Researcher: Which surface of the target does the binder cover? The target is VATF from Hepatospora eriocheir: MSDYSIGVIGDEETIKGLKIGGVEDKGQNIIKVTEEDSKKHISTQFYSLINNKSVVMIFISEFAADKIKNEIDDYDRFIPSILKIPSRKL

The starting nanobody, numbered sequentially along its chain, is: QVQLQESGGGLVQAGGSLRLSCAASGYTDGLFIMGWYRQAPGKEREFVAAIFSFGLTNYADSVKGRFTISRDNAKNTVYLQMNSLKPEDTAVYYCAAVDFSGGVTEYWGQGTQVTVSS

The two are predicted to dock like this:
Amino acid sequence: MSDYSIGVIGDEETIKGLKIGGVEDKGQNIIKVTEEDSKKHISTQFYSLINNKSVVMIFISEFAADKIKNEIDDYDRFIPSILKIPSRKL
Amino acid sequence: QVQLQESGGGLVQAGGSLRLSCAASGYTDGLFIMGWYRQAPGKEREFVAAIFSFGLTNYADSVKGRFTISRDNAKNTVYLQMNSLKPEDTAVYYCAAVDFSGGVTEYWGQGTQVTVSS
Repeated sequence: MSDYSIGVIGDEETIKGLKIGGVEDKGQNIIKVTEEDSKKHISTQFYSLINNKSVVMIFISEFAADKIKNEIDDYDRFIPSILKIPSRKL
Repeated sequence: QVQLQESGGGLVQAGGSLRLSCAASGYTDGLFIMGWYRQAPGKEREFVAAIFSFGLTNYADSVKGRFTISRDNAKNTVYLQMNSLKPEDTAVYYCAAVDFSGGVTEYWGQGTQVTVSS
């Protein structure tokens, strides 16, 4: 079985929580973002991850997913799967 | 607040099997990840296995093919079936859980001893 990875686009807390679940940093699969990051930046990182052949799943923090809602809604591939992680409600 | 209670540890001969359980109680809505870590004397705590609420499983390389994690979401209980046990599997096994619903909160159990004799 090839080495597959799990992608993450999220804040520090989300990344820490996913690492408890065994999500490993393999160099280009974990992208830290904040609510101050632009839609363009988050979208660029999203497309980088879905084009990474090793990535089979992407966890994305809810705030980041909200910023690129159209890109996620238009996304139609089975792999990588895109899963939203609830974020802090303010 | 969530409390995790491990059970099923004990003494077993090499080649044998054990099944660990971890029951979560309290406000368990939103436990997205449940899993197991272990710590042998004089060593750092290490990842063993995890299961996500939607069924994805992750395993450490050292246990792949021998250990199986499963989850009963209705009972908020995670199980670790440990087969083909080796002396190097001897450790205190800790249950862990992660809740993302109100921010990221991690919970840890008290641990259960697993001892594998040669």

Modeller: It covers a largely nonpolar patch formed by a helix, neighbouring strands and loops. All structures and binding effects here are predictions, with nothing made or measured.

Researcher: In CDR2, Leu56 touches target Met57, while CDR3's Ser101 has no steady partner. Does p.Leu56Phe/p.Ser101Thr weaken or strengthen the association?

Modeller: It is predicted to strengthen it, and becomes the parent. Phe56 reaches target Ile6 as well as Met57, and binder Asn58 gains a hydrogen bond to target Gly22's backbone. Thr101 stays unengaged, so the ring plausibly helps, though the mutations come together.

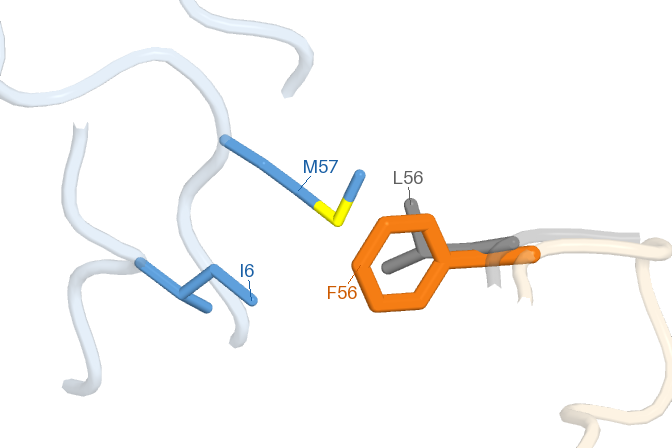
p.Leu56Phe beside target Ile6 and Met57, with the old side chain gray, the new one orange and target residues blue. Dashes in these pictures mark polar contacts in a single prediction; the discussion ignores those that don't recur across predictions.

Researcher: CDR2's Phe52 rests on target Gly21 and Phe59; CDR3's Glu106 touches target Ile20 and forms a salt bridge with Lys16. What's p.Phe52Trp/p.Glu106Asp likely to do to binding?

Modeller: Likely diminish it. Trp52 adds target Leu18 and Val23, but the shorter Asp106 loses the salt bridge. That loss, or crowding by tryptophan, could be responsible.

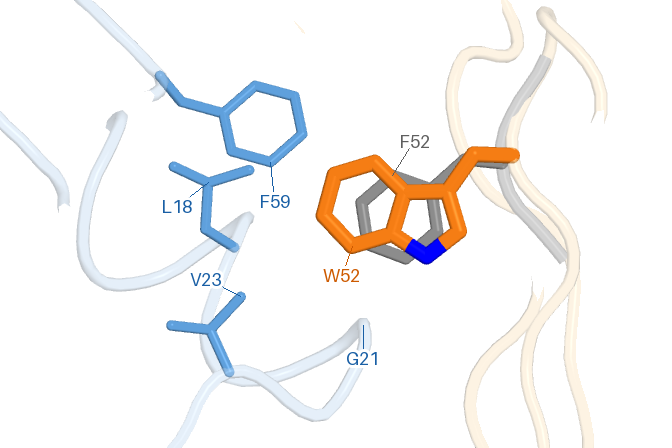
p.Phe52Trp with target Leu18, Gly21, Val23 and Phe59.

Researcher: CDR2's Ser53 has no steady contact, and the backbone of CDR3's Gly102 hydrogen-bonds to target Arg88. Is p.Ser53Trp/p.Gly102Tyr likely to hurt the interaction?

Modeller: No, it should help, and both mutations carry forward. Trp53 takes over target Phe59 and Ile85 from binder Phe32, while Tyr102 only grazes Arg88. The broad indole may cover that nonpolar surface better, though its contribution isn't isolated.

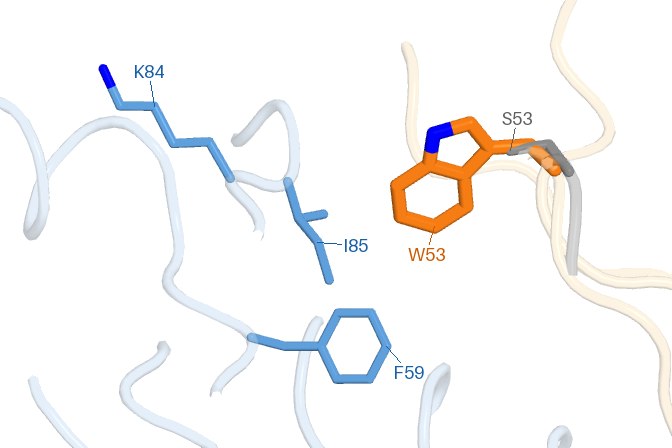
p.Ser53Trp with target Phe59, Lys84 and Ile85.

Researcher: With Tyr102 grazing target Arg88 and CDR3's Thr105 unengaged, does p.Tyr102Gly/p.Thr105Asn lose affinity?

Modeller: Yes, predicted affinity falls. Gly102 just brushes target Lys89, and Asn105 finds no partner. These sparse contacts explain little; glycine might loosen the loop.

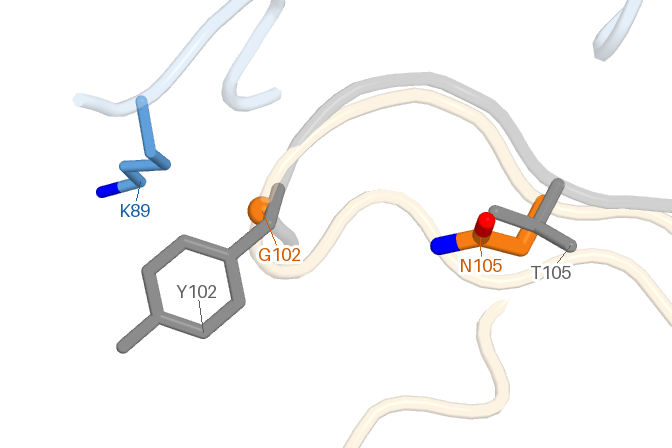
p.Tyr102Gly/p.Thr105Asn with target Lys89.

Researcher: CDR2's Phe54 lies against target Phe59 and Leu83. How would p.Phe54Met change the interaction?

Modeller: It likely wouldn't change it, so the parent stays. Methionine keeps both contacts, suggesting that a flexible nonpolar chain can stand in for the ring.

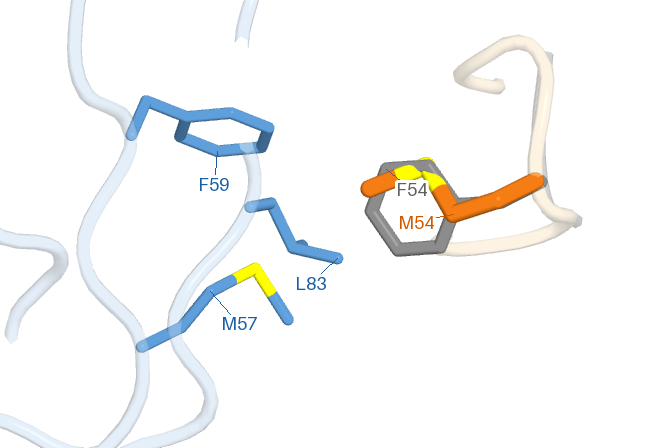
p.Phe54Met with target Met57, Phe59 and Leu83.

Researcher: CDR1's Ile33 sits on target Leu18 and Gly21. What does p.Ile33Arg do to binding?

Modeller: It sharply weakens predicted binding, leaving no reliable placement for the nanobody. A long, charged side chain probably cannot fit against this nonpolar stretch of helix.

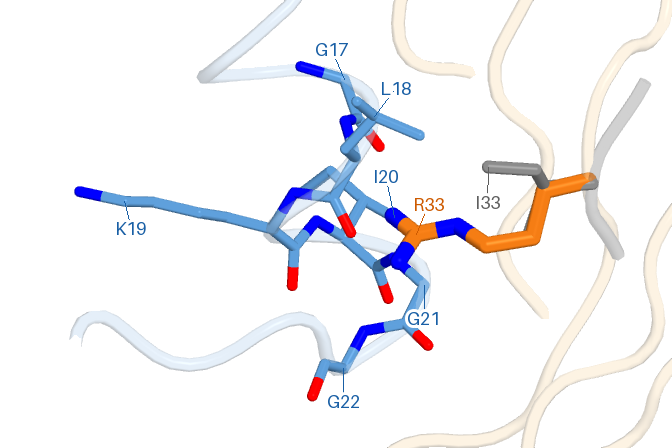
p.Ile33Arg laid onto the parent's pose, beside target residues Gly17 through Gly22.

Researcher: CDR1's Phe32 now touches target Pro86. Does p.Phe32Asp weaken or strengthen the association?

Modeller: It is predicted to strengthen it, giving a new parent. Asp32 still touches Pro86, and binder Trp53 and Phe100 join it there, though Phe100 leaves target Thr14. Binder Thr101 gains a backbone-to-backbone hydrogen bond with target Arg88. Removing the ring may let its neighbours settle against this target loop.

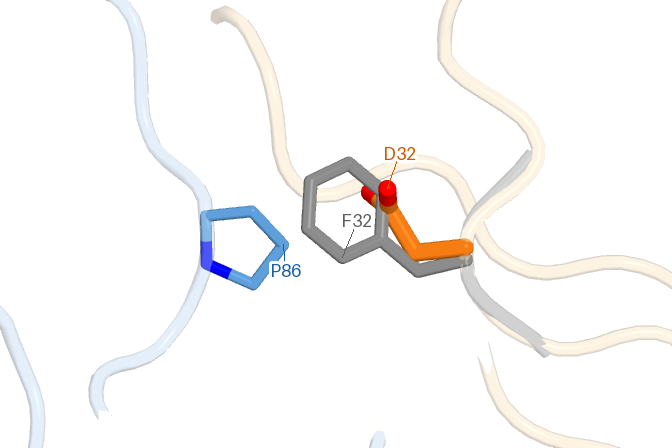
p.Phe32Asp with target Pro86.

Researcher: Phe56 spans target Ile6 and Met57. What's p.Phe56Ile likely to do to binding?

Modeller: Likely diminish it greatly. Ile56 keeps only Met57, and binder Asp32 loses target Pro86. The shorter, branched side chain seems unable to bridge both strand-side partners.

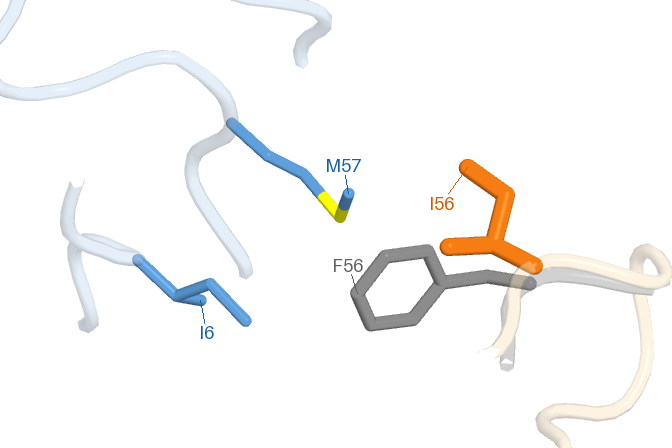
p.Phe56Ile with target Ile6 and Met57.

Researcher: Ile33 and Phe52 share target Gly21 and touch Leu18 and Phe59, respectively. Is p.Ile33Val/p.Phe52Asn likely to hurt?

Modeller: Yes, it likely hurts badly, and no dependable complex emerges. Both side chains shrink and one turns polar, perhaps hollowing out the nonpolar core. Neither can be blamed alone.

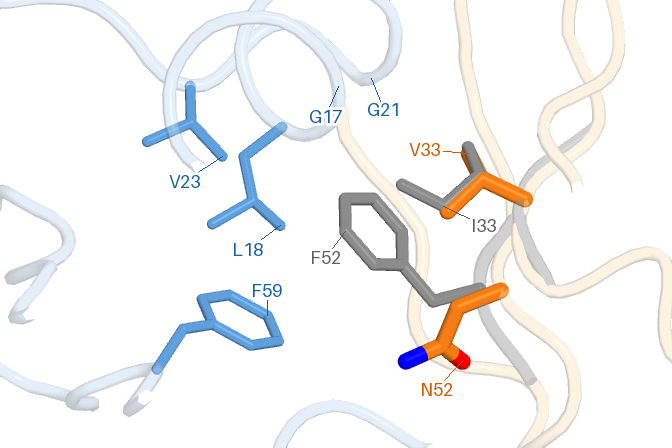
p.Ile33Val/p.Phe52Asn laid onto the parent's pose, with target Gly17, Leu18, Gly21, Val23 and Phe59.

Researcher: In CDR3, Phe100 contacts target Gly17, Leu18, Ile85 and Pro86, and Val104 touches target Glu13. Does p.Phe100Gly/p.Val104His lose affinity?

Modeller: Yes, predicted affinity drops steeply, and the binding position becomes uncertain. Glycine removes a ring linking the target's helix and loop, a plausible cause, although histidine may contribute.

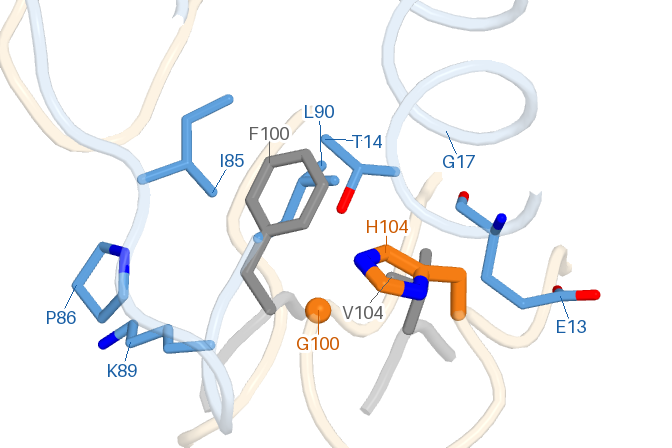
p.Phe100Gly/p.Val104His with target Glu13, Thr14, Gly17, Ile85, Pro86, Lys89 and Leu90.

Researcher: Ile33 meets target Leu18 and Gly21, and Phe56 meets target Ile6 and Met57. How would p.Ile33Phe/p.Phe56Trp change the interaction?

Modeller: It would be expected to weaken it greatly. Phe33 trades Leu18 for target Ile20. Trp56 adds target Phe59, but binder Phe52 loses it, and framework Tyr37 loses its hydrogen bond to target Lys19's backbone. The added bulk may displace well-fitted neighbours.

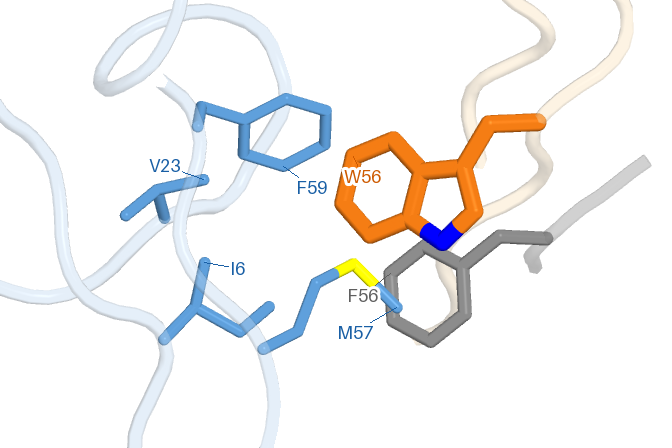
p.Phe56Trp with target Ile6, Val23, Met57 and Phe59.

Researcher: With Phe56 on target Ile6 and Met57, what does p.Phe56Tyr do to binding?

Modeller: It weakens predicted binding. Tyr56 keeps both partners, so the contacts don't explain the decline. Its hydroxyl may be poorly accommodated in these nonpolar surroundings.

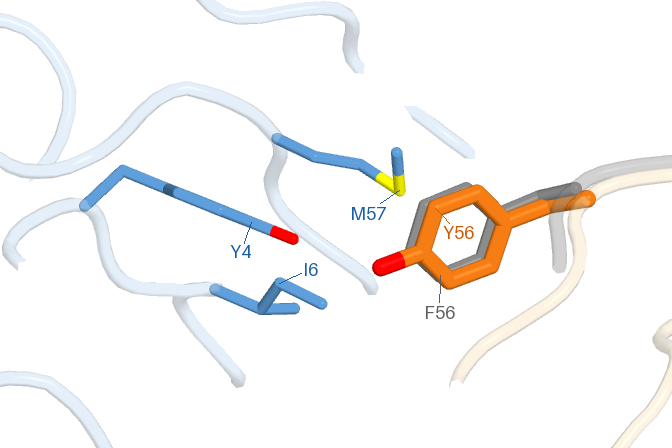
p.Phe56Tyr with target Tyr4, Ile6 and Met57.

Researcher: Phe54 touches target Phe59 and Leu83, and CDR3's Val98 touches target Gly17 and Ile20. Does p.Phe54Tyr/p.Val98Ile weaken or strengthen the association?

Modeller: It is predicted to weaken it substantially. Tyr54 keeps its partners, but Ile98 loses Gly17. Binder Ile33 also leaves target Leu18, and Tyr102 leaves target Arg88. Extra bulk against the helix or the new hydroxyl could be responsible.

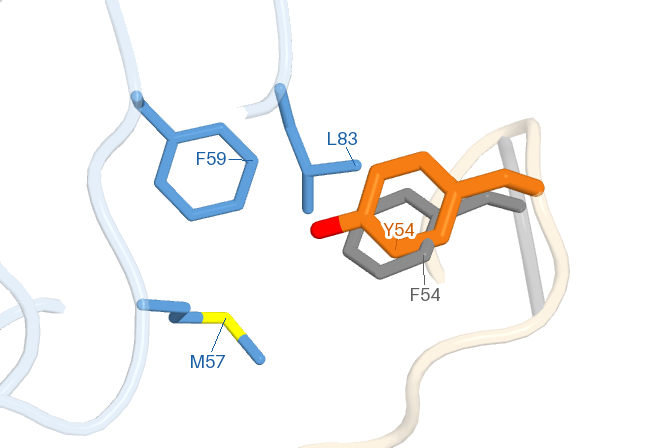
p.Phe54Tyr with target Met57, Phe59 and Leu83.

Researcher: Glu106 now only skims target Ile20. What's p.Glu106Gly likely to do to binding?

Modeller: Likely diminish it severely. Gly106 still skims Ile20, but binder Asp32 and Trp53 lose target Pro86, and Ile33 loses target Leu18. These distant changes suggest that glutamate helps hold the binder's loops in position.

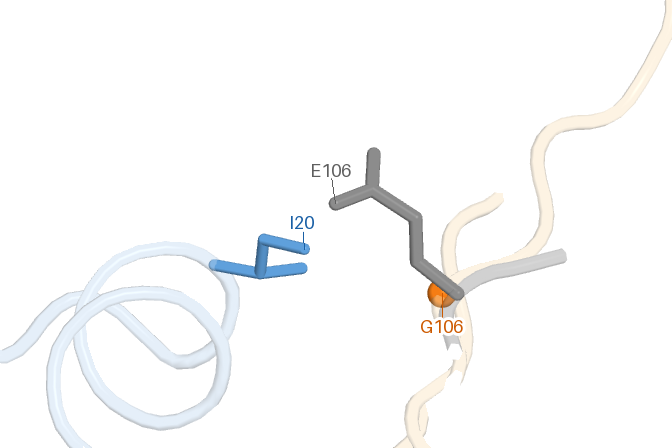
p.Glu106Gly with target Ile20.

Researcher: Phe100 links target Gly17 and Leu18 with Ile85 and Pro86. Is p.Phe100Asp likely to hurt?

Modeller: Yes, it likely hurts a great deal. Asp100 moves to target Arg88, Lys89 and Leu90, hydrogen-bonding to the backbones of the last two. Binder Asp32 forms a salt bridge with Lys89, while Trp53 loses target Phe59 and Pro86. Polar contacts at the target's tail apparently cannot replace the nonpolar packing.

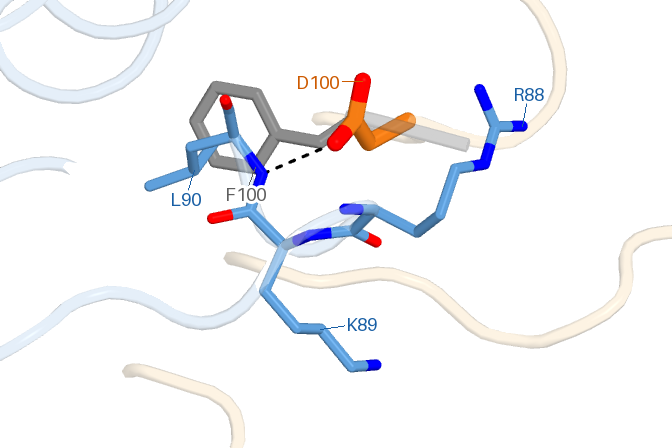
p.Phe100Asp with target Arg88, Lys89 and Leu90, the parent laid onto the variant's pose.

Researcher: Ile33 rests on target Leu18 and Gly21, and Glu106 skims target Ile20. Does p.Ile33Phe/p.Glu106Leu lose affinity?

Modeller: Yes, the expected loss is large, with no trustworthy arrangement of the complex. The ring may crowd the helix, but losing glutamate could also matter.

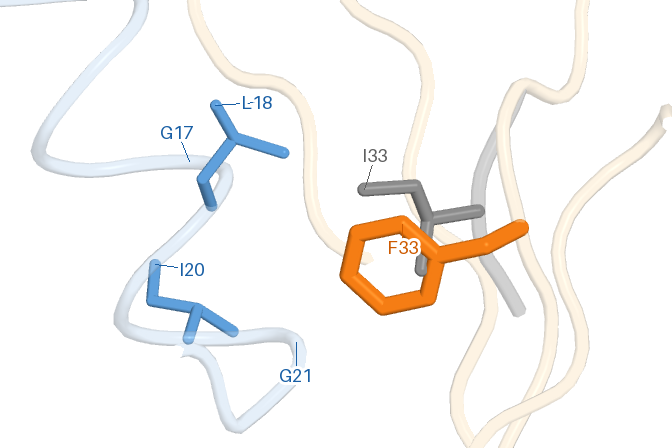
p.Ile33Phe with target Gly17, Leu18, Ile20 and Gly21.

Researcher: Which design comes out best?

Modeller: The one carrying p.Phe32Asp/p.Ser53Trp/p.Leu56Phe/p.Ser101Thr/p.Gly102Tyr. It is predicted to bind far better than the start, with a confidently modelled interface: QVQLQESGGGLVQAGGSLRLSCAASGYTDGLDIMGWYRQAPGKEREFVAAIFWFGFTNYADSVKGRFTISRDNAKNTVYLQMNSLKPEDTAVYYCAAVDFTYGVTEYWGQGTQVTVSS

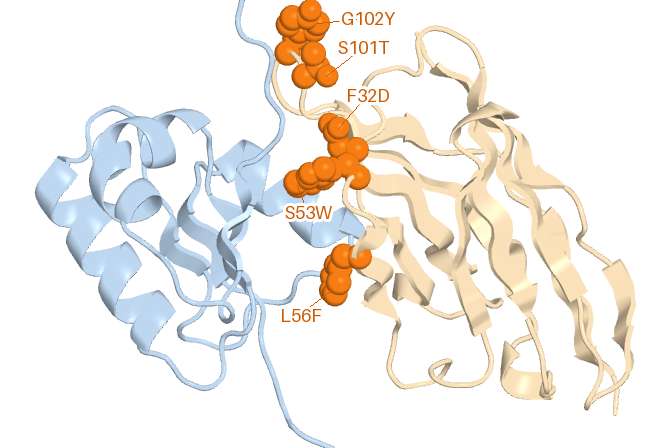
The final complex, with the target pale blue, the binder pale orange and side chains differing from the start as orange spheres.

Researcher: What does this target want from a binder?

Modeller: The predictions favor closely fitted nonpolar side chains. Binder Ile33, Phe52 and Val98 cover the target helix from Gly17 to Gly21, and Phe100 links it to Ile85 and Pro86. Trp53 covers target Phe59, Ile85 and Pro86, position 54 takes phenylalanine or methionine, and phenylalanine at 56 spans target Ile6 and Met57.

Around that core, they favor aspartate over phenylalanine at 32, retaining Tyr102 and Glu106, and hydrogen bonds from Tyr37, Asn58 and Thr101 to the target's backbone. They disfavor arginine at 33, aspartate at 100, isoleucine or tyrosine at 56, and glycine at 106. Resizing 33, 52 or 98 also looks risky, though that evidence comes mostly from paired mutations.